# Side-chain preferences at a minibinder interface with a macro domain

A phenylalanine on a helix of the target, a macro domain-containing protein, lay at the centre of the site examined here. A 78-residue minibinder surrounded its ring with side chains from the binder's second and third helices, and the third helix continued across neighbouring target strands. All structures and effects on binding described here were computed, and none was measured.

Target sequence: MVTYVKGDATNPQGDGPKIIAHVCNDEGGWGAGFVLAVDKLSPRPKNFYKNEYAFYMNAGYAFMPLGVIDVVPVGGDVYVCNMVAQHRTIRSVEKPICYKSLEICLTKLAEYAVAENATVHMPRIGCGLAGGNWDVVESIINRTLTLRDVDVTVYDLP

Starting binder sequence: GLEKEYNSIKKQVLKVLEKAKKSSGKEREDYTDEIDKLFLQAKKVAEKMVKKLKSKKKIDELIQDHRSFTQKVMRQLR

This is the structural model for those sequences.
Amino acid sequence: MVTYVKGDATNPQGDGPKIIAHVCNDEGGWGAGFVLAVDKLSPRPKNFYKNEYAFYMNAGYAFMPLGVIDVVPVGGDVYVCNMVAQHRTIRSVEKPICYKSLEICLTKLAEYAVAENATVHMPRIGCGLAGGNWDVVESIINRTLTLRDVDVTVYDLP
Amino acid sequence: GLEKEYNSIKKQVLKVLEKAKKSSGKEREDYTDEIDKLFLQAKKVAEKMVKKLKSKKKIDELIQDHRSFTQKVMRQLR
């Protein structure tokens, strides 16, 4: 079941392990949108993302592979999941969200969350700057996360 | 060589990880910071190894090995 609340996804509610999920681009960008709120919580998700980007670039890749996730602990049973599901950024393309890659990312996240008995917390991922349609994203969430009984909370700023 | 150096850093990560698992509070934060520094050292060595490899398959295998190791360690740091 997806629960909708007013609040900040970087202050996730509930007991036990909590994973904050958000979409990253595949070209090393980390400077606009929800990631700014992630930065206030911890520098580790950005540092990890930038380090992984550099590793792929030094290995001769044109972009980070779409569909890759990394779950980064940020303290106090809170984790940030960097999901590479956006090809480039709005600065380069009109609609950078990749729904197929998002589904791959959320499938991997679901497996992680089930194994760790974790809940998933997110803003309206894939929308806004990424250009996605929430109805499509919500359907992907339902067939990946909620189908596997992972509790998902979506946070809308007041 | 580079492979020995890389494997030595991974062993150091595992030693610090075991200390971190037995600790809490500030001490655990310090061990976590130490692990993050060792991850960067390991990655720098891995980048040098990648530059010496001529096969994309071998490069991809090295990237996946490094990523798998890193995620395994981070999962235990929760």
């Amino acid at each position: 079941m997806v629960t909708y609340v007013k609040g900040d996804a970087t202050n996730p509610q509930g007991d036990g392990p909590k994973i904050i999920a958000h979409v990253c681009n595949d070209e090393g960008g980390w400077g606009a949108g929800f990631v700014l709120a992630v930065d206030k919580l911890s520098p580790r998700p950005k540092n990890f993302y930038k380090n992984e980007y550099a590793f792929y670039m030094n290995a001769g890749y044109a972009f980070m592979p779409l569909g890759v996730i990394d779950v980064v602990p940020v303290g106090g049973d809170v984790y940030v999941c960097n999901m590479v599901a956006q090809h480039r950024t709005i600065r380069s393309v009109e609609k950078p969200i990749c729904y197929k890659s998002l589904e791959i990312c959320l499938t991997k996240l679901a497996e992680y969350a089930v194994a760790e008995n974790a809940t998933v917390h997110m803003p309206r991922i894939g929308c806004g700057l990424a250009g996605g349609n929430w109805d499509v994203v919500e359907s992907i969430i339902n067939r990946t996360l909620t189908l596997r009984d992972v509790d998902v909370t979506v946070y809308d700023l007041p | 060589g580079l492979e020995k150096e890389y494997n030595s850093i991974k062993k150091q990560v595992l030693k610090v990880l075991e200390k971190a698992k037995k600790s809490s509070g500030k001490e655990r934060e310090d061990y976590t910071d130490e692990i993050d520094k060792l991850f960067l050292q390991a990655k720098k060595v891995a980048e040098k190894m990648v530059k010496k490899l001529k096969s994309k398959k071998k490069i991809d295998e090295l990237i996946q090995d490094h990523r798998s190791f890193t995620q395994k360690v981070m999962r235990q740091l929760r």

That phenylalanine, target F55, was initially enclosed by binder K43, A46, E47, I63 and H66. Farther out, binder D36 formed a salt bridge with target R44, and binder R67 paired with target E52 and D70. Each step made one substitution in the parent, meaning the best design up to that point.

## The binder's C-terminal region

In step 1, R75Y made predicted binding much weaker. The arginine, on the binder's third helix, had rested against target Y112 and E116. Tyrosine kept both contacts and hydrogen-bonded to E116, but binder Q71 lost its hydrogen bond to the backbone of target V71. That loss, or the removal of positive charge beside a glutamate, may have outweighed the new bond.

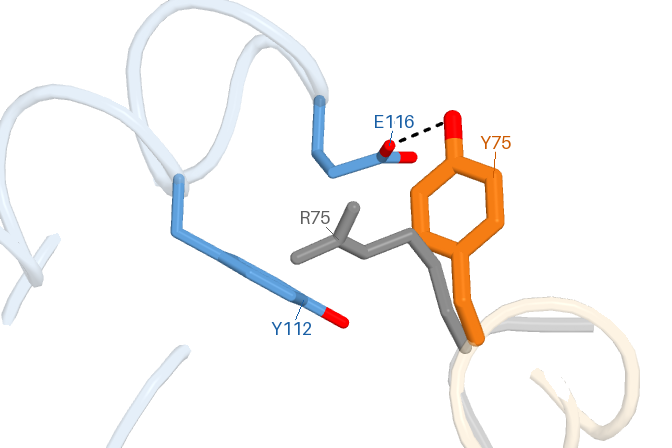
R75Y beside target Y112 and E116, with the old side chain in gray, the new one in orange and target residues in blue. These views use one predicted model apiece and draw its polar contacts as dashes; the text goes by what most predictions agree on, which may be fewer bonds.

R78K, in step 2, left predicted affinity about level and was not kept. Like arginine, lysine at the binder's terminus lay against target Y79 and formed a salt bridge with target E116, while binder R75 gained its own bridge to that glutamate. Either cation seemed able to fill the role.

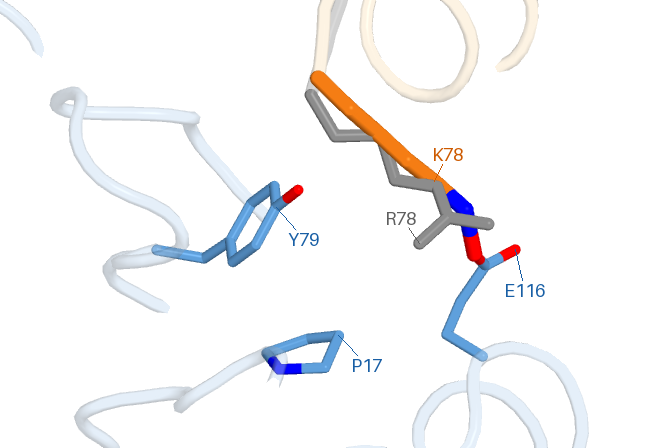
R78K with target P17, Y79 and E116.

With Q71R in step 3, the design came out far behind in the prediction. The glutamine, on the third helix, had hydrogen-bonded to target D70 and the backbone of target V71. The arginine variant could not be placed reliably, so its contacts are unknown. A compact amide may suit this strand better than a long cation, despite the nearby aspartate.

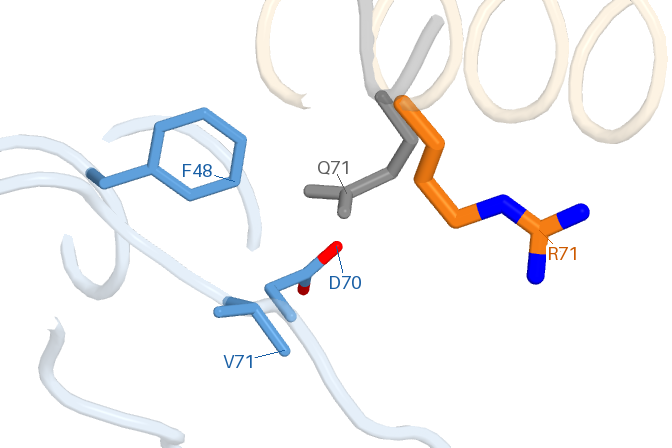
Q71R with target F48, D70 and V71.

Predicted affinity rose with M74Q in step 4, and this variant became the parent. Methionine had made nonpolar contacts with target F48, V72 and P73. Glutamine gave up V72, kept the others and hydrogen-bonded to target R44, while binder R75 gained a salt bridge to target E116. The position appeared to reward a side chain that could lie against the rings while offering a polar tip to the arginine.

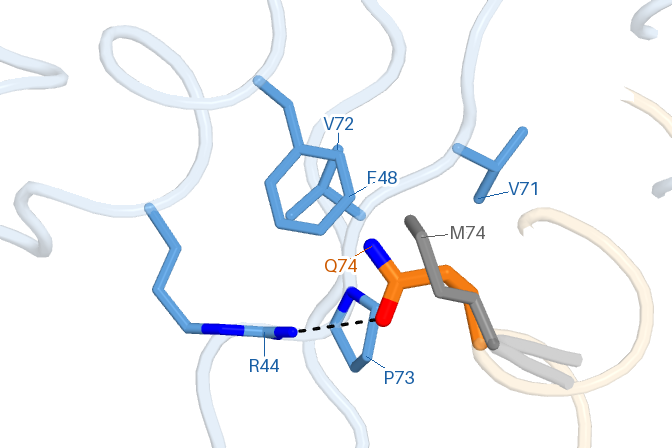
M74Q among target R44, F48, V71, V72 and P73.

## Around the target helix bearing F55

Step 5 introduced L62V, which came out ahead in the prediction and was carried forward with M74Q. Neither leucine nor valine at this third-helix position made a persistent contact with the target, so the contacts do not explain the gain. An effect on the binder's own packing is possible.

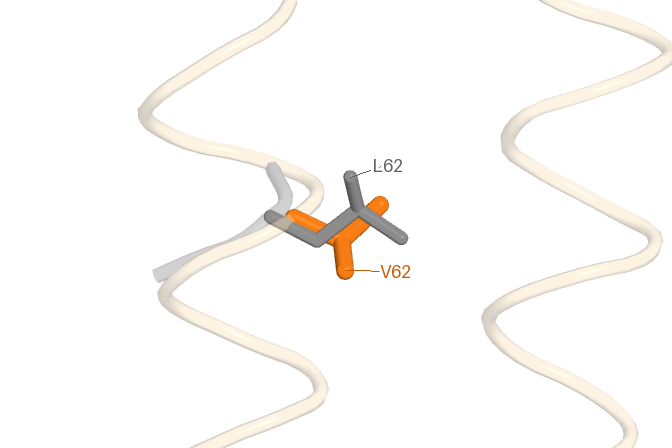
L62V, with no target residue near enough to be drawn.

In step 6, I59K caused predicted affinity to fall steeply. The isoleucine, also on the third helix, had only grazed target A59, and lysine found no lasting partner on the target. The fall came even though binder K43 gained a hydrogen bond to the backbone of target N51 and a salt bridge with target E52, and binder I63 met target Y61. Isoleucine's nonpolar bulk may have supported the binder's fold.

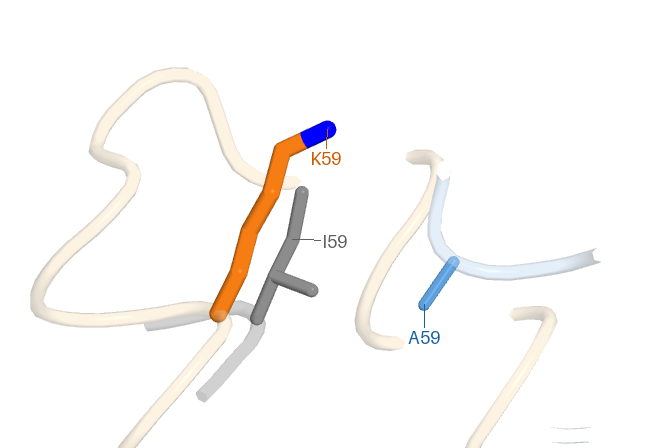
I59K near target A59.

E47Y, in step 7, was far inferior by the score. From the second helix, glutamate had leaned on target F55 and N58 and hydrogen-bonded to N58. No dependable arrangement emerged for the tyrosine variant, so disruption of that polar contact was only a tentative explanation.

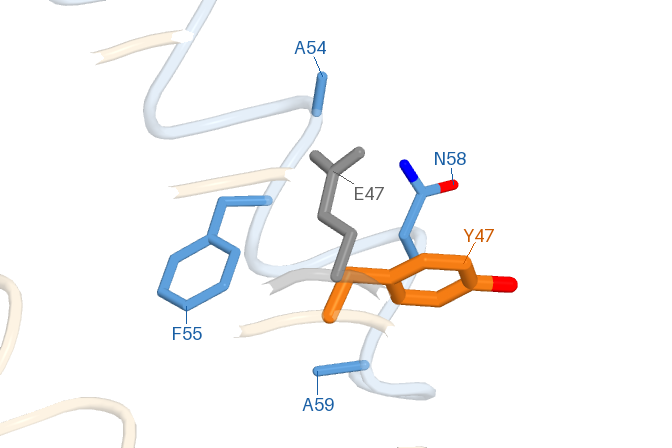
E47Y with target A54, F55, N58 and A59.

Step 8 tested I59A, and predicted binding was much weaker. The faint contact with target A59 disappeared. Binder L40 came against target N51 as binder K43 ceased to rest on it, K43 paired with target E52, and binder I63 reached target Y61. Since both a long charged residue and a small neutral one fared badly, losing isoleucine's hydrophobic bulk is a likelier cause than charge alone.

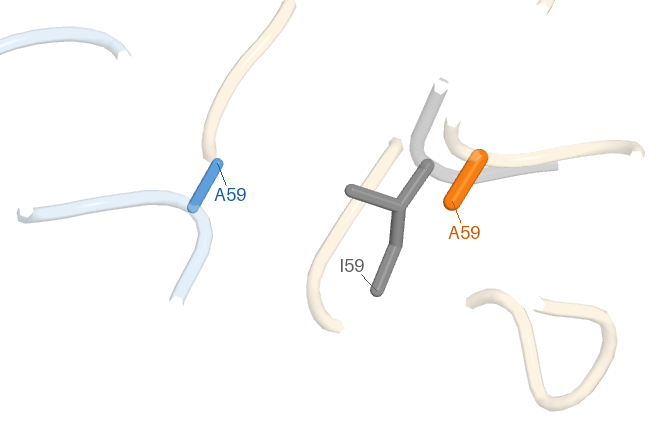
Binder substitution I59A near the target's own A59.

K43Q made predicted binding stronger in step 9, and it joined M74Q and L62V in the parent. The lysine, on the second helix, had lain against target N51 and F55. Glutamine preserved those contacts and supplied a hydrogen bond to the N51 backbone, which lysine had made in the starting design but not in the immediate parent. Binder R67 also settled against target E52. A shorter, neutral amide may hold that backbone bond more readily.

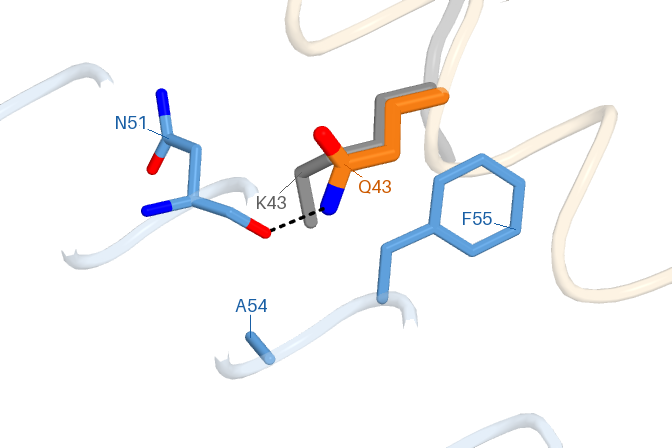
K43Q with target N51, A54 and F55.

In step 10, V50M came out even with the parent, and valine stayed. Valine touched target A59 from the second helix, whereas the longer methionine also reached target F55. Extra nonpolar contact with an already well-covered ring apparently added little.

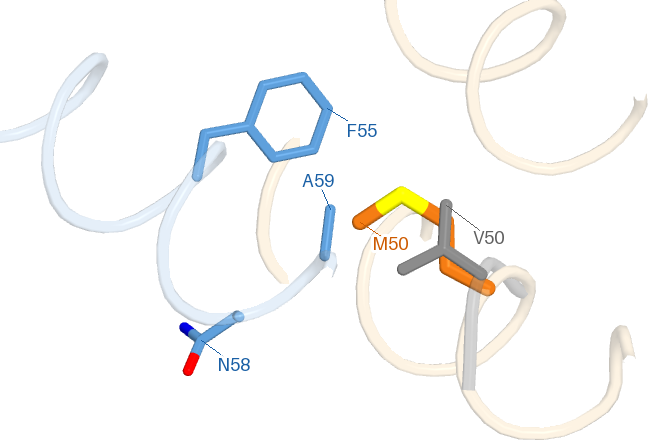
V50M with target F55, N58 and A59.

## The R44 edge and the F55 centre

T32M, in step 11, scarcely moved predicted affinity and was set aside. Threonine and methionine each rested against target R44 from the second helix, and the larger side chain found no additional partner.

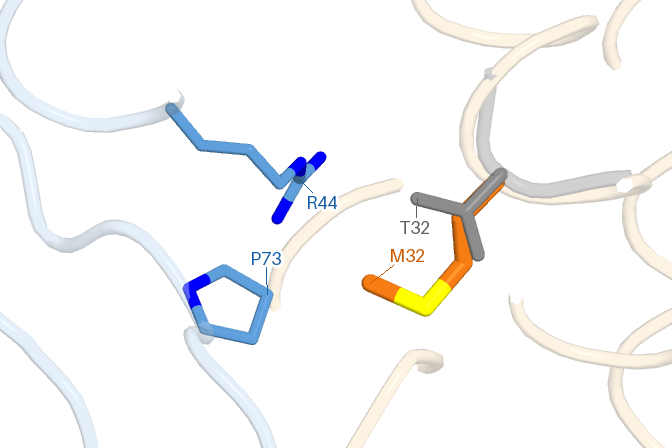
T32M beside target R44 and P73.

The H66Y variant of step 12 was comparable to the parent by the score, so histidine remained. Both rings lay against target F55 from the third helix, suggesting that either flat side chain could provide this contact.

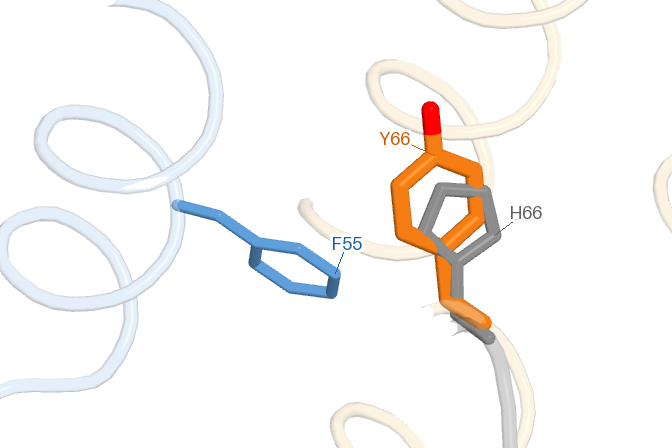
H66Y beside target F55.

Step 13 repeated E47Y, now in the parent carrying Q43, and it came out behind in the prediction. Tyrosine still touched target N58 but lacked glutamate's hydrogen bond to it and its contact with target F55. Binder R67 also stopped resting against target E52. Together with step 7, this suggested that glutamate fitted the space beside N58 better than a bulky ring.

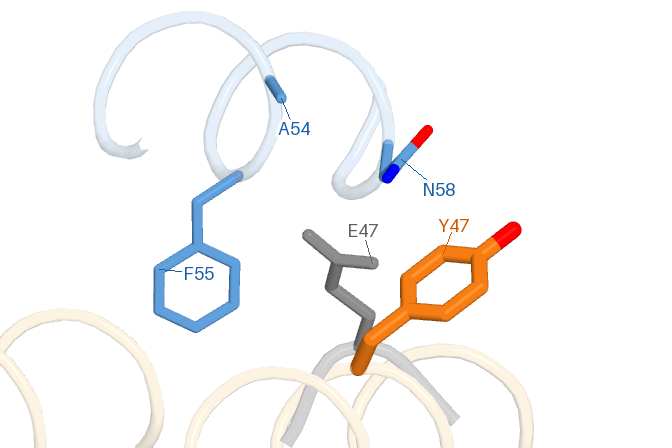
E47Y with target A54, F55 and N58.

## The flanks at target Y79 and Y61

When R78K was retried in step 14, predicted binding was essentially unchanged, and arginine was retained. In this parent it also hydrogen-bonded to target Y79. Lysine lost that bond while keeping the contact with Y79 and the salt bridge to target E116, which implied that the bond contributed little.

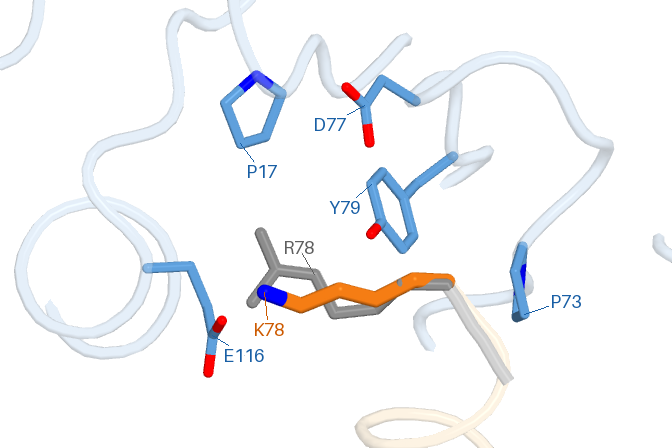
R78K among target P17, P73, D77, Y79 and E116.

K56Y, in step 15, came out neither ahead nor behind in the prediction and was not adopted. Early in the third helix, lysine had hydrogen-bonded to target Y61. Tyrosine instead lay against that loop residue and bonded to the backbone of target G60. Binder I63 gained contact with Y61 and binder Q64 bonded to target Y56, but binder D60 lost its bond to Y61. These exchanges may have roughly cancelled.

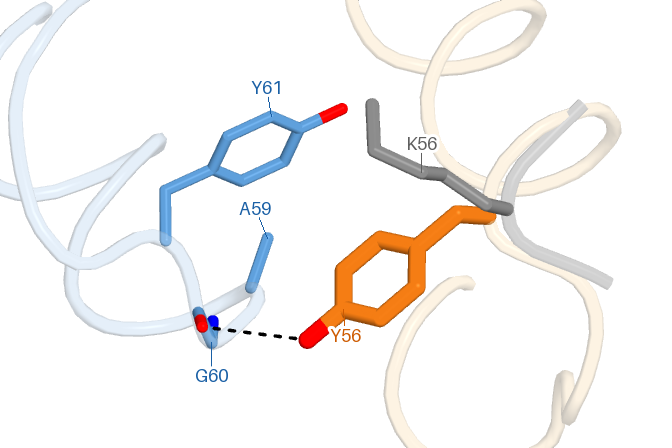
K56Y with target A59, G60 and Y61.

## The aromatic contacts at target F48 and Y79

Predicted affinity held steady with F39L in step 16, and the parent was kept. Leucine reproduced phenylalanine's contact from the second helix to target F48, so an aromatic ring seemed unnecessary. Elsewhere, binder Q64 gained a hydrogen bond to target Y56 and binder R75 came to rest against target E116, without evident benefit.

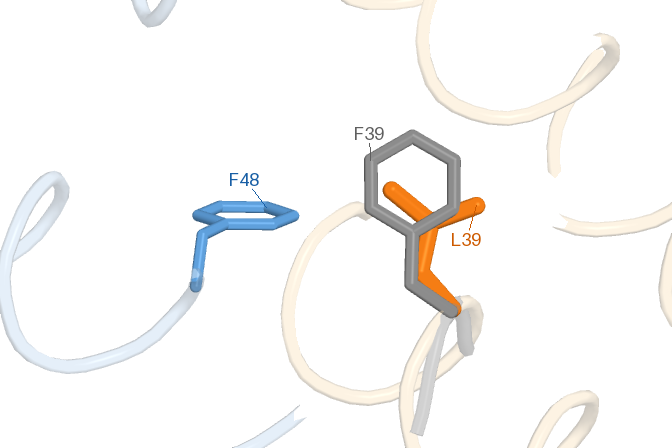
F39L beside target F48.

F39Y, in step 17, was inferior by the score. Where phenylalanine had sat against target F48, tyrosine only brushed F48 and target N51. Binder D36 also lost contact with F48, although binder R75 again settled against target E116. Given that leucine was tolerated, the added hydroxyl probably disturbed a snug nonpolar fit.

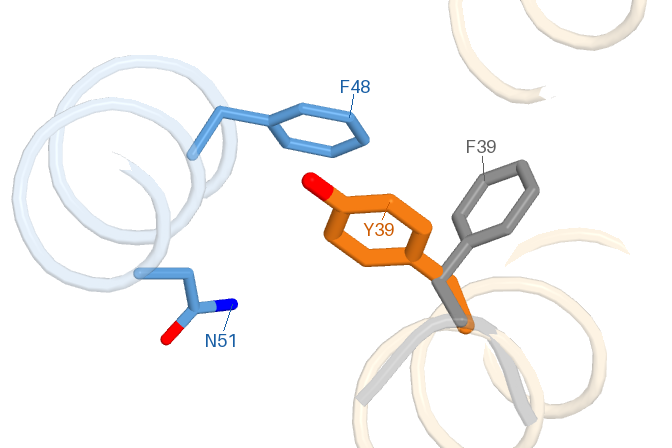
F39Y with target F48 and N51.

In step 18, R78T left predicted binding about as strong as before and was not carried forward. Threonine merely skimmed target G76 and Y79, giving up arginine's hydrogen bond to Y79 and salt bridge with target E116. Those interactions may be worth little at a chain end, where mobility and competition from water often offset them.

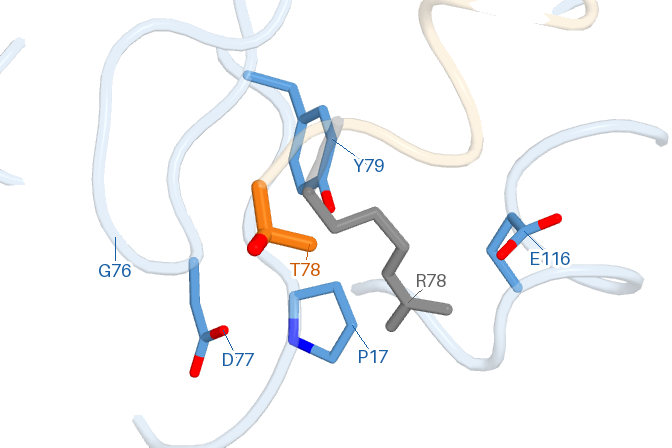
R78T among target P17, G76, D77, Y79 and E116.

## The interface as a whole

The best design of the series combined K43Q, L62V and M74Q. It came out far ahead of the starting binder in the prediction, and its interface was modelled with confidence.

Final binder sequence: GLEKEYNSIKKQVLKVLEKAKKSSGKEREDYTDEIDKLFLQAQKVAEKMVKKLKSKKKIDEVIQDHRSFTQKVQRQLR

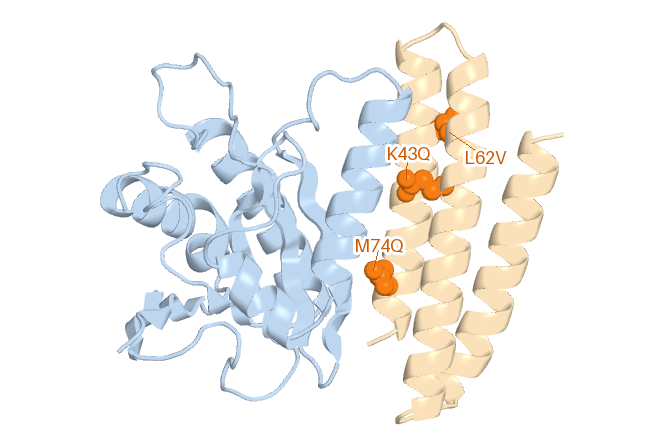
The whole final complex, with the target in pale blue, the binder in pale orange and side chains that differ from the start as orange spheres.

The predictions favored a binder that covered target F55 and F48 and placed compact polar groups around them. Binder Q43, A46, E47, I63 and H66 enclosed F55, with glutamine at 43 bonding to the backbone of target N51 and glutamate at 47 to target N58. Target F48 was best met by a nonpolar residue at binder position 39, either phenylalanine or leucine, and by glutamine at 74, which also reached target R44. Glutamine was preferred at binder position 71 opposite target D70, and arginine at 75 beside target E116. The salt bridges of binder D36 and R67 remained in the final model, although neither position was varied.

Away from close contact with the target, the predictions favored isoleucine at binder position 59 and valine at 62, while positions 32, 50, 56, 66 and 78 at the interface tolerated the alternatives tried. They argued against tyrosine at binder positions 39, 47 and 75, arginine at 71, and lysine or alanine at 59.